A binder for the multifunctional methyltransferase subunit TRM112-like protein of Caenorhabditis elegans faces a mixed surface. It must cover hydrophobic side chains on helices and loops while accommodating nearby charges and backbone groups, which are costly to strip of water.

The target sequence is: MKLFVHNFMSSRFLKNVTVGYPLNLVVKQFVEKDIEFDRDNTIVMLDRIQYEALIVAAAAVNQSDRIPREKPEKWDELTDEQLRVFHHLLMNIDVIDGELICPETKTVFPIRDGIPNMLKVDAEK

The starting binder, a 66-residue miniprotein, is: GMSPKFADKQMKMLVAILIGMGKKDEVEEIAKKNAKSAAKALEELYDLLDKMDGDFAEIIKFALNN

Predicted starting complex, target first:
Amino acid sequence: MKLFVHNFMSSRFLKNVTVGYPLNLVVKQFVEKDIEFDRDNTIVMLDRIQYEALIVAAAAVNQSDRIPREKPEKWDELTDEQLRVFHHLLMNIDVIDGELICPETKTVFPIRDGIPNMLKVDAEK
Amino acid sequence: GMSPKFADKQMKMLVAILIGMGKKDEVEEIAKKNAKSAAKALEELYDLLDKMDGDFAEIIKFALNN
Repeated sequence: MKLFVHNFMSSRFLKNVTVGYPLNLVVKQFVEKDIEFDRDNTIVMLDRIQYEALIVAAAAVNQSDRIPREKPEKWDELTDEQLRVFHHLLMNIDVIDGELICPETKTVFPIRDGIPNMLKVDAEK
Repeated sequence: GMSPKFADKQMKMLVAILIGMGKKDEVEEIAKKNAKSAAKALEELYDLLDKMDGDFAEIIKFALNN
């Protein structure tokens, strides 16, 4: 699971969940990919994401100090060097083993072989 | 060409993304409707993604294939 994917995942489909975003992320194993940087695609991605969730994901891989605490005001004013850091976090970190966790109910969605399982919810909780 | 194992992983990732984006009922309906054809199910899941945000859907598709 790329960190980009984490940004769009919520647990609001669970009964009685109103705050199901961002999902907490526990990383047991990740790999680094080598997907080529593209400035325009990176800006499109950054325009769509919630910065709060990116901070959560970056912290889960111990890399939150590589990006500003506050969201940059205009993505297209950043240099290529600055945007490459965001591209690396979003696209080149792939969580192989870990967990997504509902922030409200603490329901756990396992990540195995890079695939989060949003279907195997504990029906008793 | 896409291998059967890669296509299965791509399907599972797309299902997980769409459920996480709040489309659980739509995903389940597509799966039930297309129980006999994984290819048709995959096509309808991608169509659902495209309807949500077309420009963004292409980036998600790229992420799924890489």

All structures and outcomes described here come from computation, and none from experiment. The starting binder serves as the first working design, and each candidate is made from, and compared with, the working design of the moment.

The first candidate combines F56V, A63W and N66Y, and is probably inferior by the score. On binder helix 4, Val56 keeps the old partners, while Trp63 adds target Phe4, Val5, Met45 and Leu90. In the adjoining loop, Tyr66 loses a hydrogen bond to target Lys33. Touching more residues evidently need not mean fitting better.

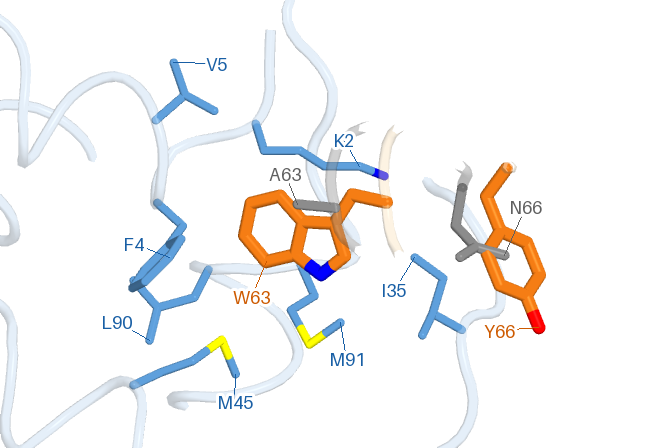
A63W and N66Y, with old side chains in gray, new ones in orange, and target residues including Phe4, Ile35 and Met91 in blue. Throughout, dashed lines are the polar contacts of just the one model drawn; only those that persist from model to model count as bonds in the text.

A63D alone is predicted to be harmless but no advance. The aspartate forms a salt bridge with target Lys2, but both it and binder Phe62 lose touch with target Met91, so gain and loss may cancel.

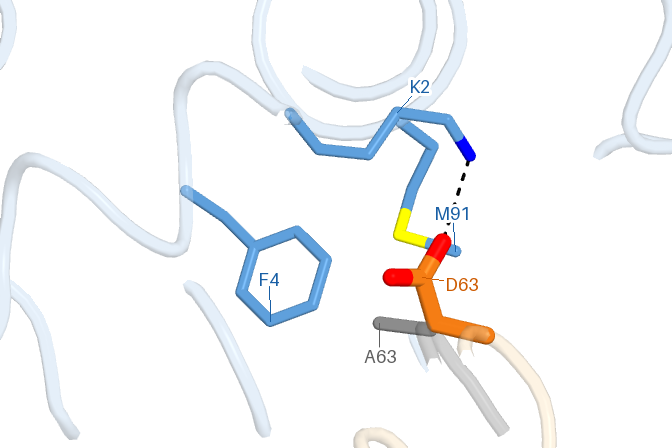
A63D beside target Lys2, Phe4 and Met91.

Together, A16Y, G20N and I59F leave the score about level. On binder helix 1, Tyr16 hydrogen-bonds to the target backbone at Pro116 and Met118, while Asn20 replaces glycine's backbone bonds to target Ser10 with side-chain bonds to Phe8 and Ser10. Binder Phe59 trades target Val44 for Met91. Packing lost elsewhere along helix 1 may offset the new bonds.

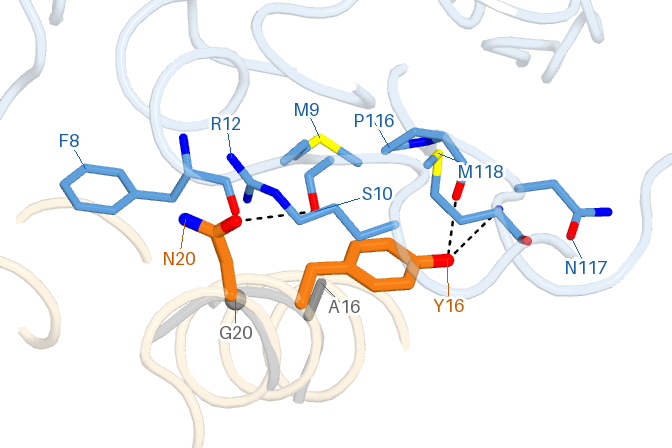
A16Y and G20N near target Phe8, Ser10, Pro116 and Met118, with the old binder overlaid on the new pose.

F56D is predicted to be helpful. The binder's phenylalanine lay against target Phe4, Phe8 and Arg48; aspartate still touches Phe8 and forms a salt bridge with Arg48. The benefit could come from the charge pair or simply from removing a bulky ring. This candidate becomes the working design.

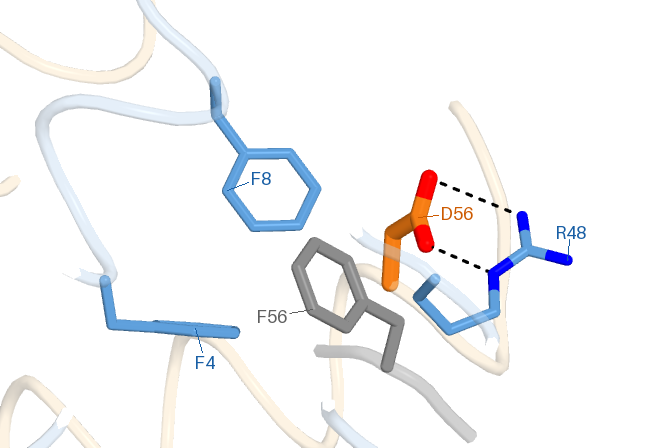
F56D among target Phe4, Phe8 and Arg48.

At the same position, D56L is expected neither to help nor to hurt. Leucine gives up the salt bridge and rests against target Phe4, Phe8 and Arg48, while binder Asp55 pairs with the arginine. A charge at position 56 thus appears dispensable, though Asp56 stays in the working design.

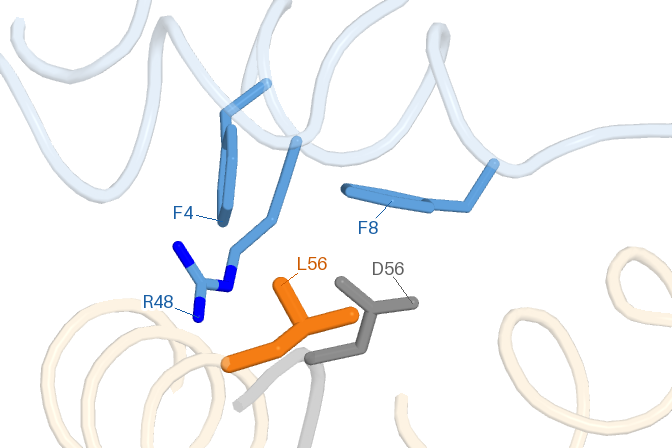
D56L with target Phe4, Phe8 and Arg48.

K9R, on helix 1, is predicted to be neutral. Arginine keeps lysine's contact with target Ile115 and adds a salt bridge and a hydrogen bond to Asp113. Such polar contacts may only repay the cost of displacing water.

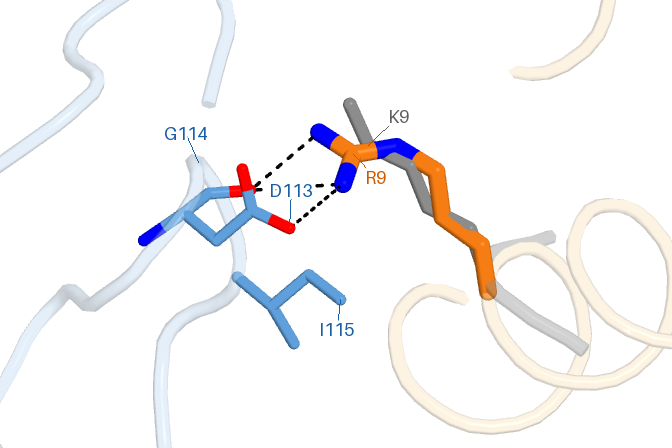
K9R next to target Asp113, Gly114 and Ile115.

The score is similarly indifferent to M13L, I17Y and D55F. Binder Leu13 exchanges target Met1, Val5 and Pro116 for Ile115, Tyr17 reaches target Met1 as well as Val5, and Phe55 adds target Phe8. Meanwhile binder Asp53 loses its salt bridge to target Arg48, so the result looks like an even trade.

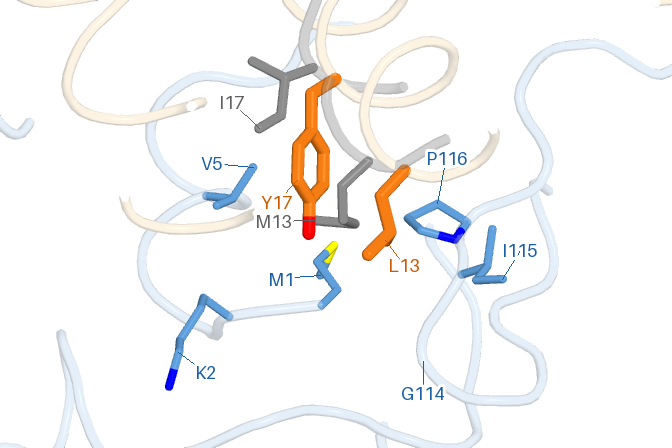
M13L and I17Y near target Met1, Val5, Ile115 and Pro116.

A candidate carrying D56L, I59L and A63V is superior by the score. Leu56 exchanges the salt bridge for contact with target Phe4 and keeps Phe8. Leu59 adds target Val44 to Phe4, Met45 and Arg48, and Val63 lies against target Lys2, Phe4 and Met91. Medium-sized aliphatic groups plausibly suit this largely nonpolar helical face. D56L was neutral alone, which points to the other mutations or to the combination. All three are carried forward.

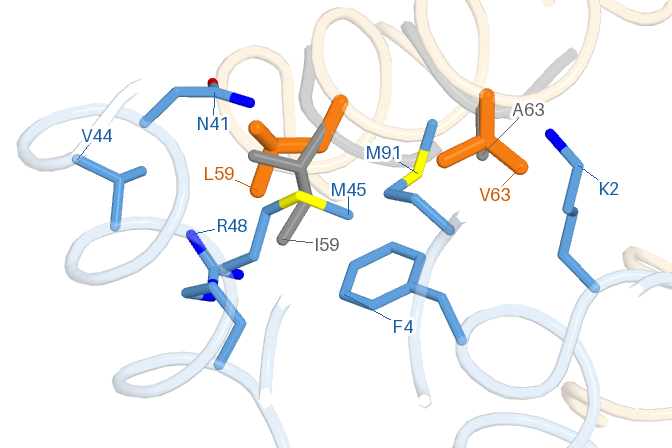
I59L and A63V against target Phe4, Val44, Met45 and Met91.

K9R, G20S and M21L, made together, are expected to help. Arg9 touches target Ile115 as lysine did. Ser20 packs against target Met9 and Ser10 and hydrogen-bonds to the Ser10 backbone, in place of glycine's backbone bonds. Leu21 only grazes target Phe8, which methionine contacted. A small hydroxyl group may fit well against this loop, but no single mutation can be credited. All three enter the working design.

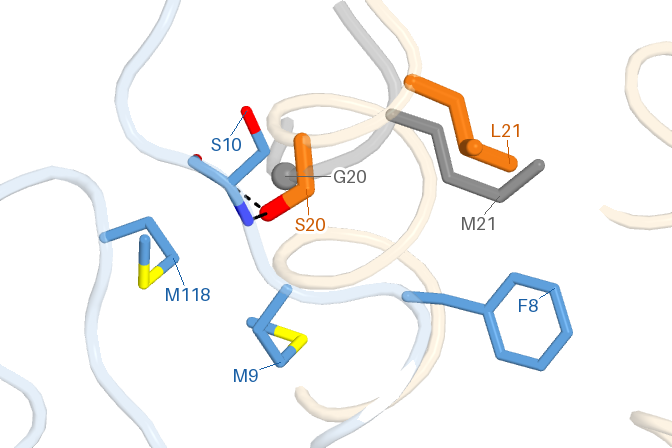
G20S and M21L beside target Phe8, Met9 and Ser10.

The combination of L56M, L59Y and N66I is predicted to be very harmful. Met56 gains target Arg48, but Tyr59 leaves target Phe4 and Arg48 and reaches Asn41, and Ile66 lacks the earlier backbone hydrogen bond to target Lys2. Binder Ile60 also loses target Phe4, suggesting that helix 4 sits less well on that ring.

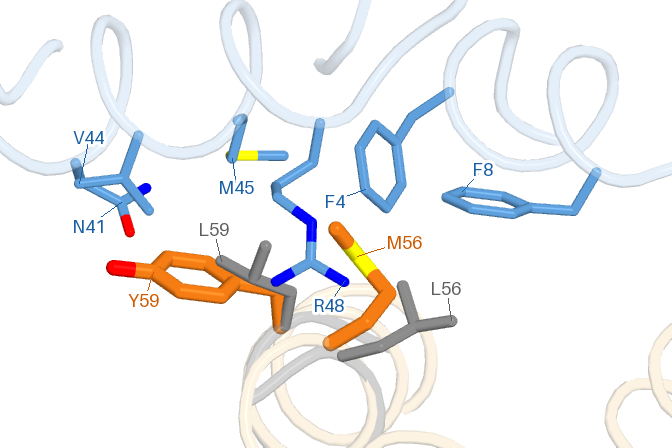
L59Y and L56M among target Phe4, Phe8, Asn41 and Arg48.

With M13F, A16Q and I19V, the predicted effect is negligible. Gln16 gains a hydrogen bond to the backbone of target Met118, whereas Phe13 loses target Val5 and the shorter Val19 no longer reaches Met118. Helix 1 seems to tolerate this exchange, and the working design stands.

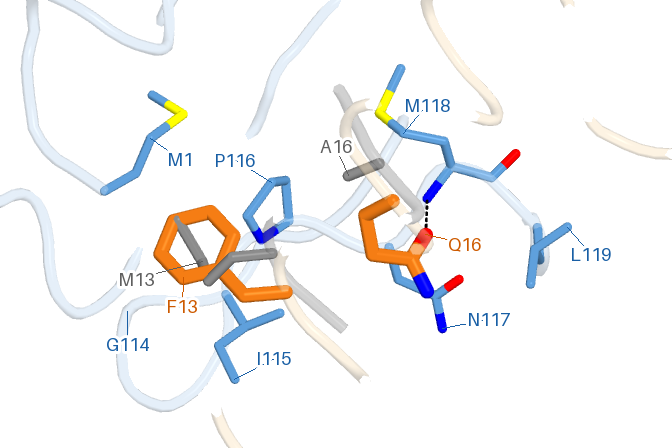
M13F and A16Q near target Met1, Ile115, Pro116 and Met118.

A16I, L56I and N66M yield a candidate that is far inferior by the score. Ile16 adds target Met9 and Leu119, and Ile56 adds target Phe4 and Arg48. However, binder Ile19 loses target Met118 and Leu119, and Met66 lacks the hydrogen bond to target Lys2. The branched Ile16 may displace its neighbor, though the contacts do not clearly explain so large a drop.

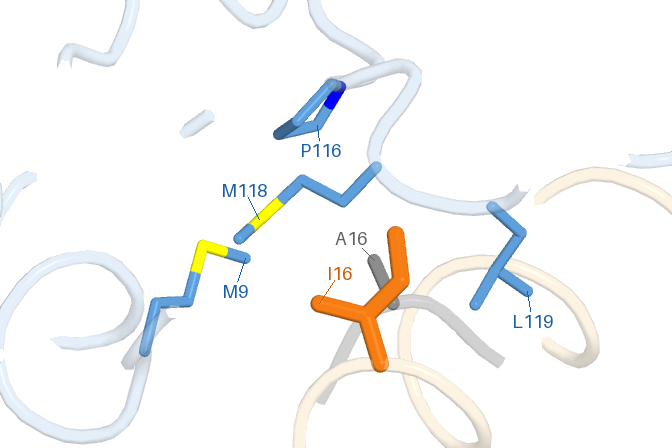
A16I with target Met9, Pro116, Met118 and Leu119.

Introducing I17W, S20Q and L56A is expected to hurt badly. Trp17 spreads from target Val5 to Phe4 and Met9, and Gln20 adds hydrogen bonds, but Ala56 is too short to reach target Phe8. The salt bridge from binder Asp53 to target Arg48 also disappears, as do helix 1 contacts with target Pro116 and Met118. Enlarging one helix's side chains while trimming the other's may unsettle both.

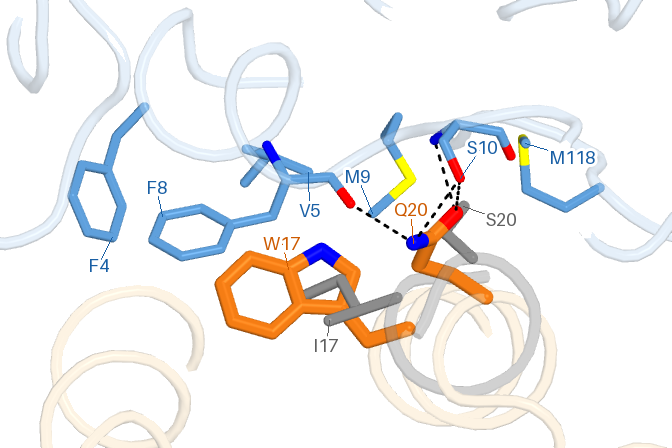
S20Q and I17W beside target Phe4, Val5, Phe8, Met9 and Ser10.

The single mutation K12S, on helix 1, is predicted to be harmful. Serine touches target Ile115 just as lysine does, so the contacts offer no explanation. Its weaker tendency to form a helix is one possibility.

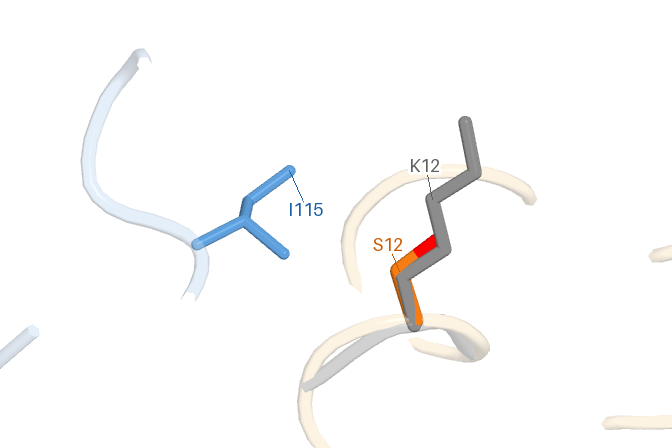
K12S next to target Ile115.

The best design overall therefore carries K9R, G20S, M21L, F56L, I59L and A63V relative to the start. It is far superior to the start by the score, and its interface is predicted with confidence.

Its sequence is: GMSPKFADRQMKMLVAILISLGKKDEVEEIAKKNAKSAAKALEELYDLLDKMDGDLAELIKFVLNN

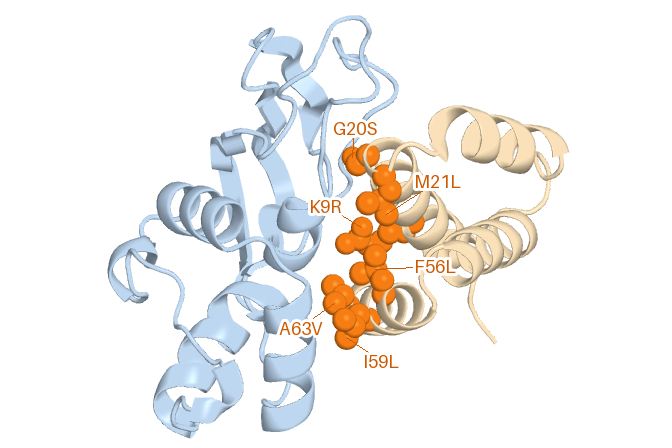
The whole final complex, with the target in pale blue, the binder in pale orange, and side chains that differ from the start as orange spheres.

For this target, the predictions favor an interface carried by two binder helices. On helix 4, they favor moderate aliphatic side chains, with Leu56, Leu59, Ile60 and Val63 covering target Phe4, Phe8, Val44, Met45 and Met91. Aspartate serves as well as leucine at position 56 where the two are compared directly. At either end of that helix, binder Asp53 pairs with target Arg48, and the backbone of binder Asn66 bonds to target Lys2.

On helix 1, they favor nonpolar residues at 13, 16, 17 and 19 against target Val5, Phe13 and the loop from Ile115 to Leu119, along with a small polar residue at 20 and lysine over serine at 12. Extra hydrogen bonds and salt bridges bring no reliable gain. The predictions discourage the combinations that put tryptophan at 17 or 63, tyrosine at 59, isoleucine at 16 or alanine at 56, or that replace Asn66, although none of these mutations is tested alone.